Side-chain substitutions in a minibinder against MsrA

The starting design is an 80-residue helical minibinder that sits against its target with its second helix in the middle of the interface, flanked by the preceding loop and the third helix. The target is bacterial peptide methionine sulfoxide reductase MsrA, an enzyme that repairs oxidized methionine. Every structure and outcome described here is a computed prediction, and none has been tested in the laboratory.

Target sequence: MIEKAYFASGCFWGTEYYFMQLPRIATQVGYMGGLTFAPTYREVCTGDTGHIETVEIVYDNEQLQYETLVKLFFETHNFSQIDGQGPDIGSQYVSVIFYTNEKQRDIATYYITLLQTKGYFVATQLRQAEEFWVAEDYHQTYYTKTGGTPYCHKYTKIF

Starting binder sequence: QRPLSRRTRDLLAAYRAENDRAQRERKREGRRPYTPSEVQNNFLAFLEDRGYSSEQISEIMDEGAEELERLAFESWRAAQ

Co-folded model of the target and the binder:
Amino acid sequence: MIEKAYFASGCFWGTEYYFMQLPRIATQVGYMGGLTFAPTYREVCTGDTGHIETVEIVYDNEQLQYETLVKLFFETHNFSQIDGQGPDIGSQYVSVIFYTNEKQRDIATYYITLLQTKGYFVATQLRQAEEFWVAEDYHQTYYTKTGGTPYCHKYTKIF
Amino acid sequence: QRPLSRRTRDLLAAYRAENDRAQRERKREGRRPYTPSEVQNNFLAFLEDRGYSSEQISEIMDEGAEELERLAFESWRAAQ
Repeated sequence: MIEKAYFASGCFWGTEYYFMQLPRIATQVGYMGGLTFAPTYREVCTGDTGHIETVEIVYDNEQLQYETLVKLFFETHNFSQIDGQGPDIGSQYVSVIFYTNEKQRDIATYYITLLQTKGYFVATQLRQAEEFWVAEDYHQTYYTKTGGTPYCHKYTKIF
Repeated sequence: QRPLSRRTRDLLAAYRAENDRAQRERKREGRRPYTPSEVQNNFLAFLEDRGYSSEQISEIMDEGAEELERLAFESWRAAQ
């Protein structure tokens, strides 16, 4: 069955970079969690909208499990940072898992608890998904277009 | 590293001046400085405001992304 998943781990260029390496998925970058309708990047950048830079993942749950996405999310950023991600400080850059259903919530909760049992501080917020606003086209697949790599998203095997 | 075209070099130079001014203005307003991601993204808006098409922006970014990233971190460090 085709599902959607939503993750925020700082600048959405870097978040998308790692997820789009997975087979058989589609990604879009955008905004979620704020109060304003149809926000632009400039509006989100003010810090006044409450929106968080977020990646939408579309996948077939018979071929790729949500658990795989959650593990990759935690393995590609500093989930212990409260105020942003690396040098990107601001509410739009905080670590968030936006769940779309109870099963996603339960799985995310399990991995948060597992990390805590391993001795990590987990700053990641667990929130119900809201309207996803697709970001401007030039933000999509940024690192694929430019050939660069993220500066604050690095893979570290945890699981 | 590919050499920058005159167009891309001139656009980045103009943007550096605009970004330096914008960072000073935010400081005067008591707001946090633009982050490295924001400085990079503001360049995309800078190009859009000057009427460049999506294709032209993609070409400029393919050439200039590495220099833009350097500019962004210099800007952020200077604002600390």

Along the binder's second helix, P36 rests on target P87, S37 and E38 lie against target Y93, and Q40, N41 and L44 gather around target W13. From the binder's loop, T35 hydrogen bonds to target D88, while R31 and R32 make polar contacts of their own. The third helix lays M61 on target Y142, and F73 and W76 on target P87. Each round makes a substitution in the best design so far, called the reference, and is judged against it.

Round 1 tries Y34W in the binder's loop, and the change is predicted to be neutral. The tyrosine has no lasting contact with the target, and the larger tryptophan only grazes target C45, so the extra ring surface appears to find little use. The starting design remains the reference.

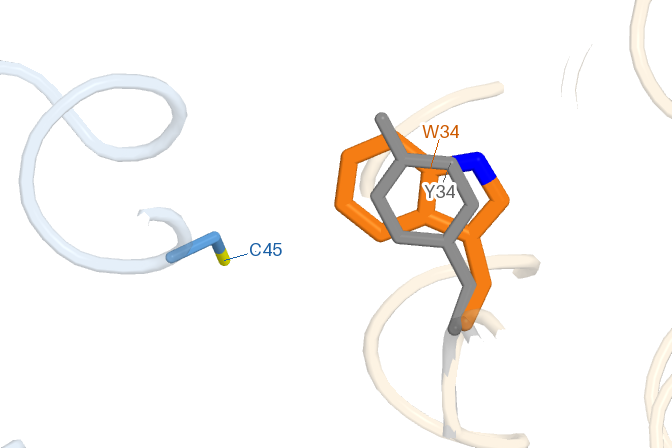
Y34W beside target C45, with the old side chain in gray, the new one in orange and the target in blue. In every panel, a dashed line is a polar contact in that particular model; the text counts only contacts that most of the models share.

In round 2, E38Q in the second helix ranks higher. Glutamate and glutamine both lie against target C45 and Y93 and hydrogen bond to target Q92, while elsewhere binder I57 gains a contact with target Y138. The two side chains have nearly the same shape, so a plausible reading is that a neutral amide is easier to draw out of water into this spot than a charged carboxylate. Q38 is carried forward.

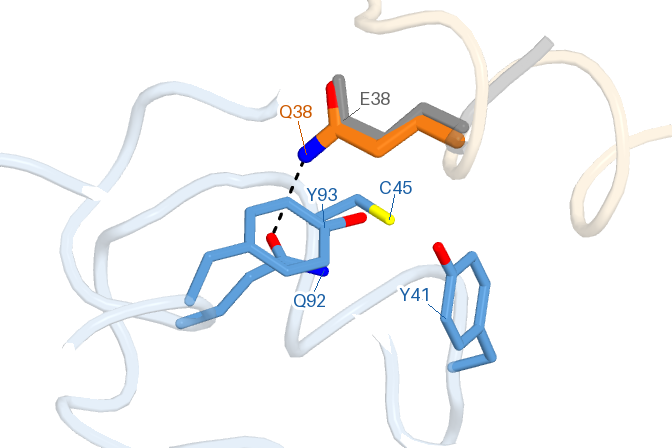
E38Q among target Y41, C45, Q92 and Y93.

Round 3 places R32M in the loop, where it is predicted to be tolerated, with no gain. In the current reference the arginine leans on target I89, whereas methionine makes no consistent contact. That interaction seems to contribute little, and the reference is unchanged.

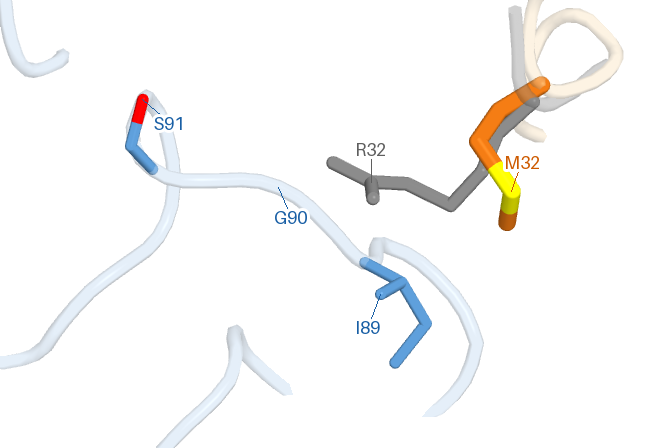
R32M with target I89, G90 and S91.

With D62A in the third helix, round 4 comes out ahead in the prediction. Aspartate and alanine alike only brush target K145 and T146, so the contacts do not explain the gain. Alanine favors a helical backbone much more than aspartate does, and it may steady this part of the binder. A62 joins the reference.

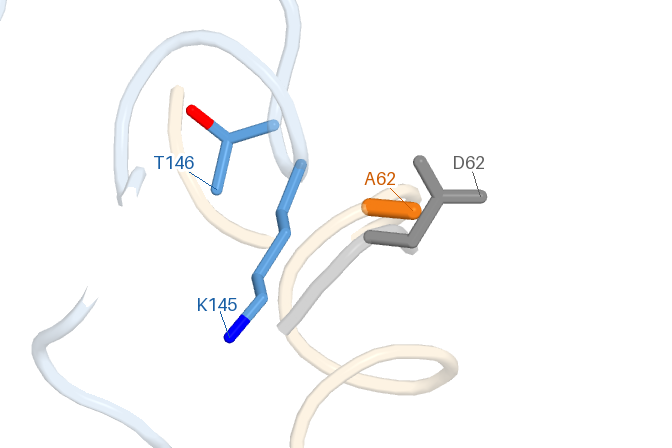
D62A opposite target K145 and T146.

Round 5 makes Q38I in the second helix, and the variant ranks lower. Isoleucine still meets target C45, but it gives up glutamine's contact with target Y93 and its hydrogen bond to target Q92. Taken with round 2, this suggests that the site suits a side chain that is polar but uncharged. Q38 stays.

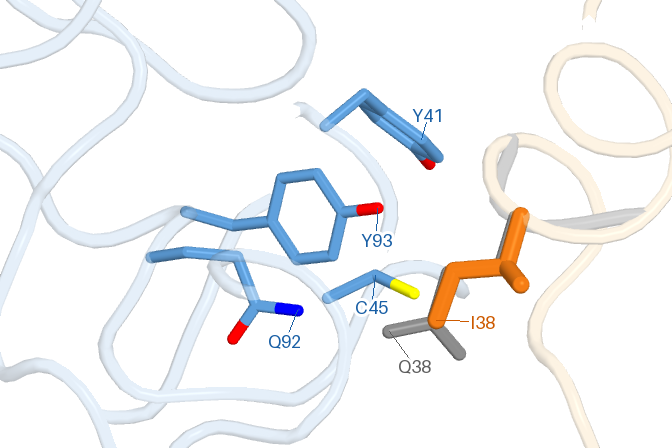
Q38I among target Y41, C45, Q92 and Y93.

T35R, the loop substitution of round 6, is predicted to be severely damaging. Threonine nestles against target D88 and hydrogen bonds to it, while the arginine variant cannot be placed on the target with any confidence, leaving no new contacts to interpret. Arginine might look like a natural partner for an aspartate, but its long side chain probably cannot reproduce threonine's close fit. The reference keeps T35.

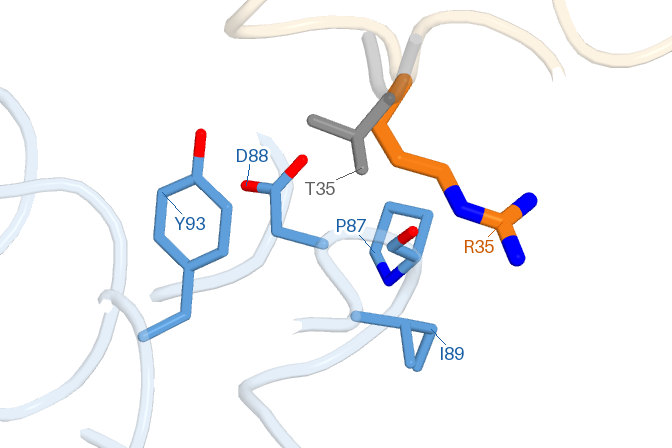
T35R with target P87, D88, I89 and Y93.

Round 7 introduces A62N in the third helix and comes out behind in the prediction. Alanine hardly reaches target K145 and T146, whereas asparagine forms a hydrogen bond to the backbone of target K145, so the contacts alone would not suggest a loss. Asparagine, like aspartate, is a poor helix former, and that cost may outweigh the added bond. A62 is retained.

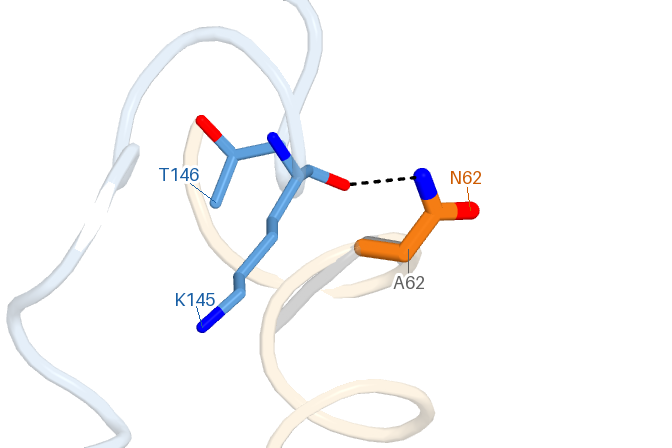
A62N opposite target K145 and T146.

In round 8, S58Q in the third helix ranks about level with the reference. Serine only skims target K145, and the longer glutamine settles against it. Contact with a flexible lysine may simply be worth little, and the substitution is not carried forward.

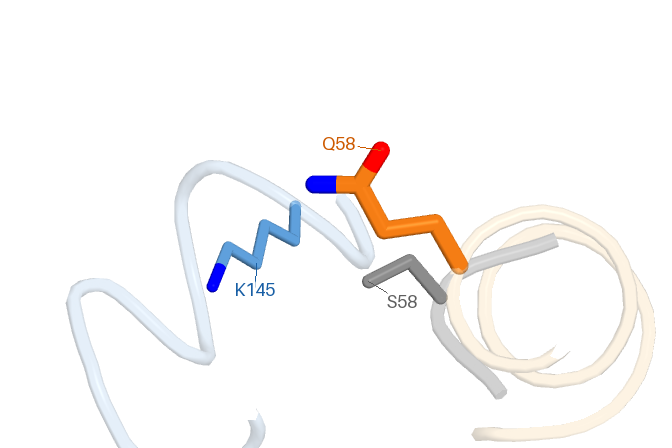
S58Q next to target K145.

Round 9 tests T35I in the loop, and the result is expected to be a much weaker binder. Isoleucine presses against target D88, I89 and Y93, but it has no hydroxyl to make threonine's hydrogen bond to D88. Both side chains branch at the same carbon, which points to the hydroxyl as the likely difference: covering a carboxylate without offering it a polar partner tends to be costly. T35 stays in place.

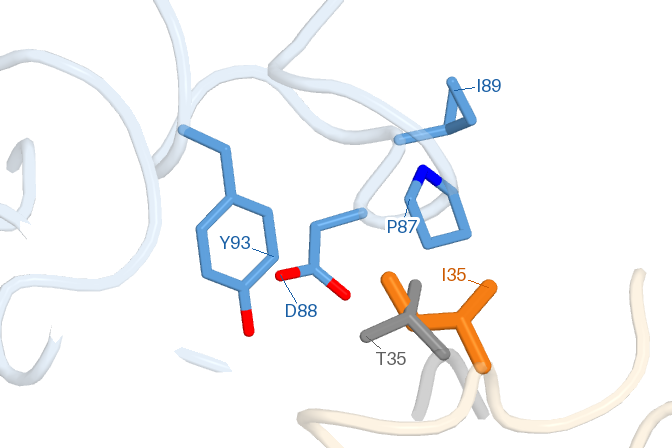
T35I with target P87, D88, I89 and Y93.

Round 10 brings N42S to the second helix, a change predicted to be beneficial. Asparagine makes glancing contact with target Y41, and serine touches target Y41 and C45 just as lightly. Nearby, binder L44 gains a contact with target Y142. The smaller side chain may let the helix seat more comfortably, though its own contacts offer little explanation. S42 becomes part of the reference.

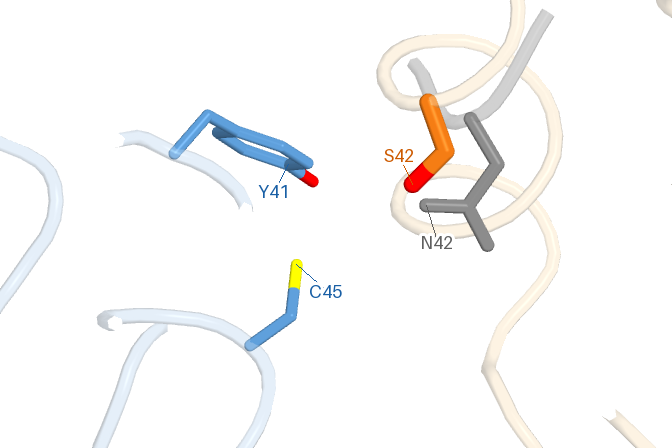
Binder N42S near target Y41 and C45.

T35Y in the loop ranks far lower in round 11. Tyrosine lies against target D88 and I89 without threonine's hydrogen bond to D88. Binder R32 also loses its contact with target I89, and a hydrogen bond gained between binder N41 and target Y41 does not compensate. Tyrosine has a hydroxyl, but at the far end of a ring, so all three replacements are consistent with a need for a donor close to the backbone. The reference is unchanged.

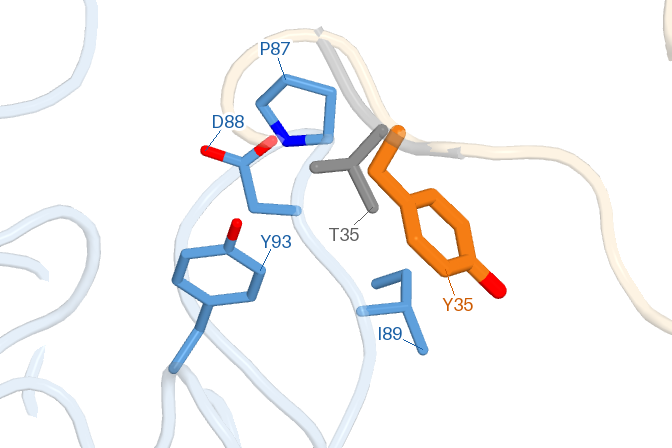
T35Y with target P87, D88, I89 and Y93.

Round 12 makes N41S in the second helix, which is predicted to be neutral. In the reference, the asparagine sits against target W13, Y41 and H139. Serine keeps W13 and Y41 but falls short of H139, and binder E48 loses its hydrogen bond to target Y138. Asparagine apparently adds little here beyond what a smaller residue supplies. The substitution is not kept.

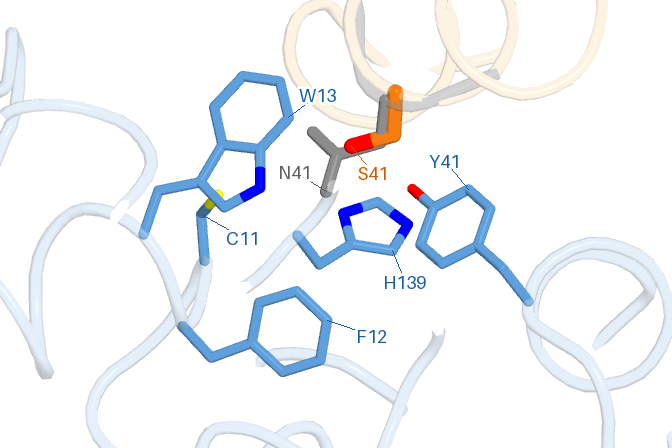
Binder N41S among target C11, F12, W13, Y41 and H139.

Round 13 makes N41K at the same position, and this variant is expected to be a stronger binder. Lysine keeps the contacts with target W13, Y41 and H139, adds target F12, and forms a salt bridge with target E53. Its chemistry seems well matched to the pocket, with a hydrocarbon stem to pass between aromatic rings and a positive tip for an acid that neither asparagine nor serine reaches.

The surroundings adjust too. Binder S37 trades its side-chain hydrogen bonds to target D88 and Y151 for one to target Y93, while settling against D88, and binder L44 loses touch with target Y142. K41 is carried forward.

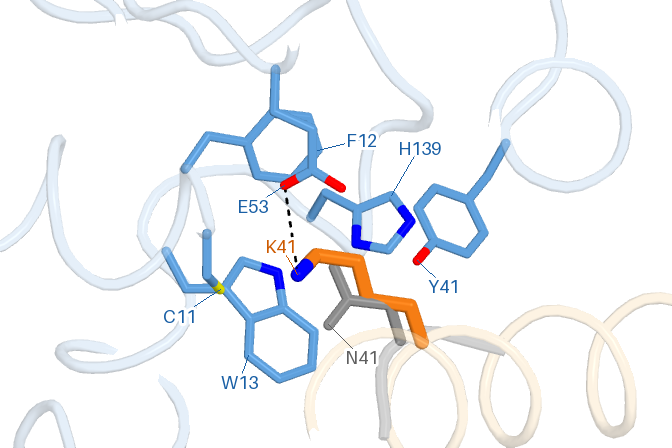
Binder N41K among target C11, F12, W13, Y41, E53 and H139.

In round 14, P36K at the start of the second helix is predicted to be strongly deleterious. Proline rests on target P87, whereas lysine lies against target Y151 instead. Binder F73 also loses target P87, and binder S37 loses its close fit against target D88 and its hydrogen bond to target Y93. Proline is well suited to the first turn of a helix, and its rigid ring probably helps organize this whole patch. P36 is retained.

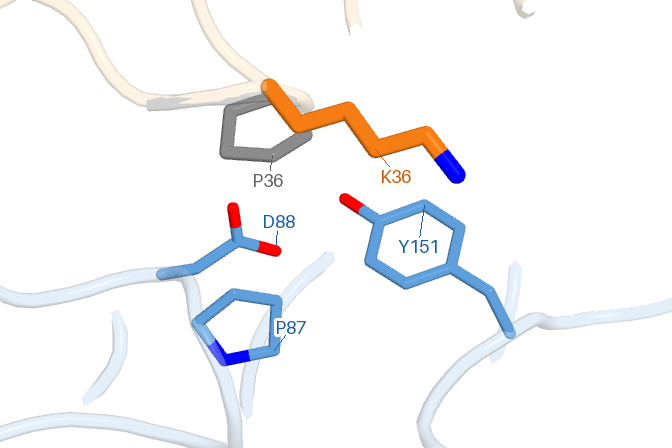
P36K with target P87, D88 and Y151.

Round 15 tries D49E in the second helix and comes out even in the prediction. Either acid forms a salt bridge with target R42, so the pairing seems to accept the extra length. Binder K41 gains packing against target E53, while binder E48 comes close to the like-charged target E136, effects that may offset each other. The reference keeps D49.

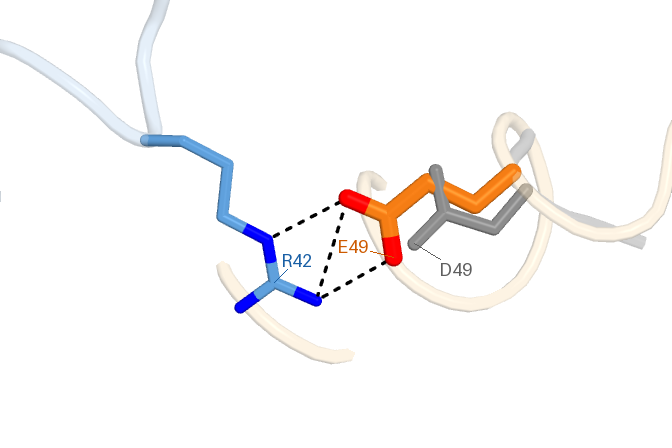
D49E beside target R42.

R31A in the loop leaves the ranking about the same in round 16. The reference's arginine hydrogen bonds to the backbone of target T46, and alanine makes no stable contact. Binder A45 also parts from target R42, and binder S54 from target D137, which suggests that these contacts carry little weight. R31 stays.

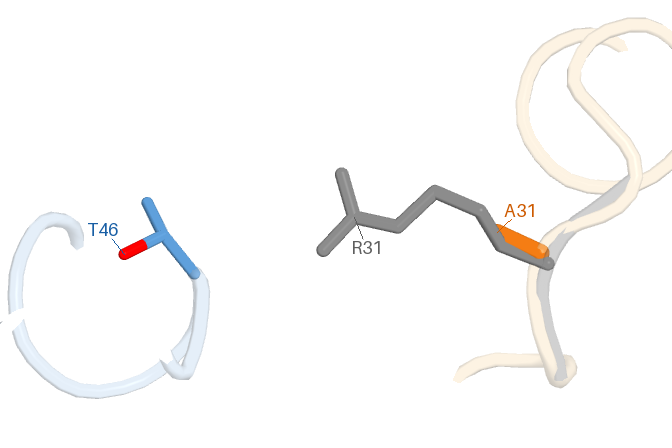
R31A near target T46.

The best design overall is the reference set in round 13. It carries E38Q/N41K/N42S/D62A, ranks far higher than the starting design, and has a confidently predicted interface.

Final binder sequence: QRPLSRRTRDLLAAYRAENDRAQRERKREGRRPYTPSQVQKSFLAFLEDRGYSSEQISEIMAEGAEELERLAFESWRAAQ

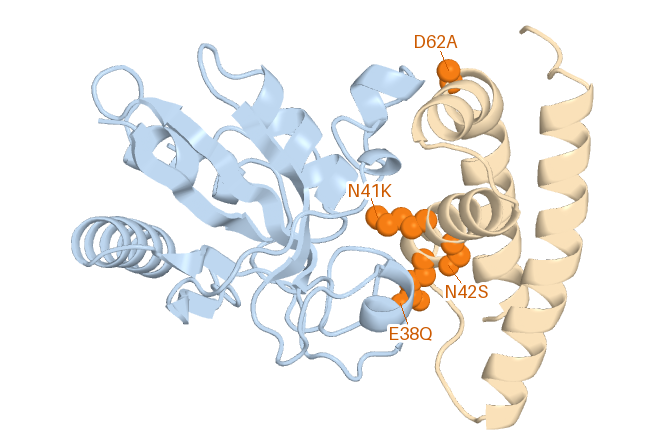
The whole final complex, with the target in pale blue, the binder in pale orange and the side chains that differ from the start as orange spheres.

Against MsrA, the predictions favor a precise fit where the binder's loop enters its second helix. That means threonine at position 35, hydrogen bonding to target D88, and proline at 36, resting on target P87. Further along, they favor a neutral amide at binder position 38 that can bond to target Q92, a lysine at 41 that reaches through the aromatic pocket to target E53, and a small serine at 42. At position 62 in the third helix, alanine ranks above aspartate and asparagine, probably because it suits the helix. Binder S37, L44, M61, F73 and W76 also line the modelled interface, though no round tests them.

The changes to avoid, by these predictions, are larger side chains at binder position 35, lysine in place of the proline at 36, and a branched hydrophobic residue at 38. Binder positions 31, 32, 34, 49 and 58 accept the substitutions tried without benefit. Extra contact alone does not reliably raise the ranking, and the favored designs are those whose polar groups have the charge and reach to suit target D88, Q92 and E53.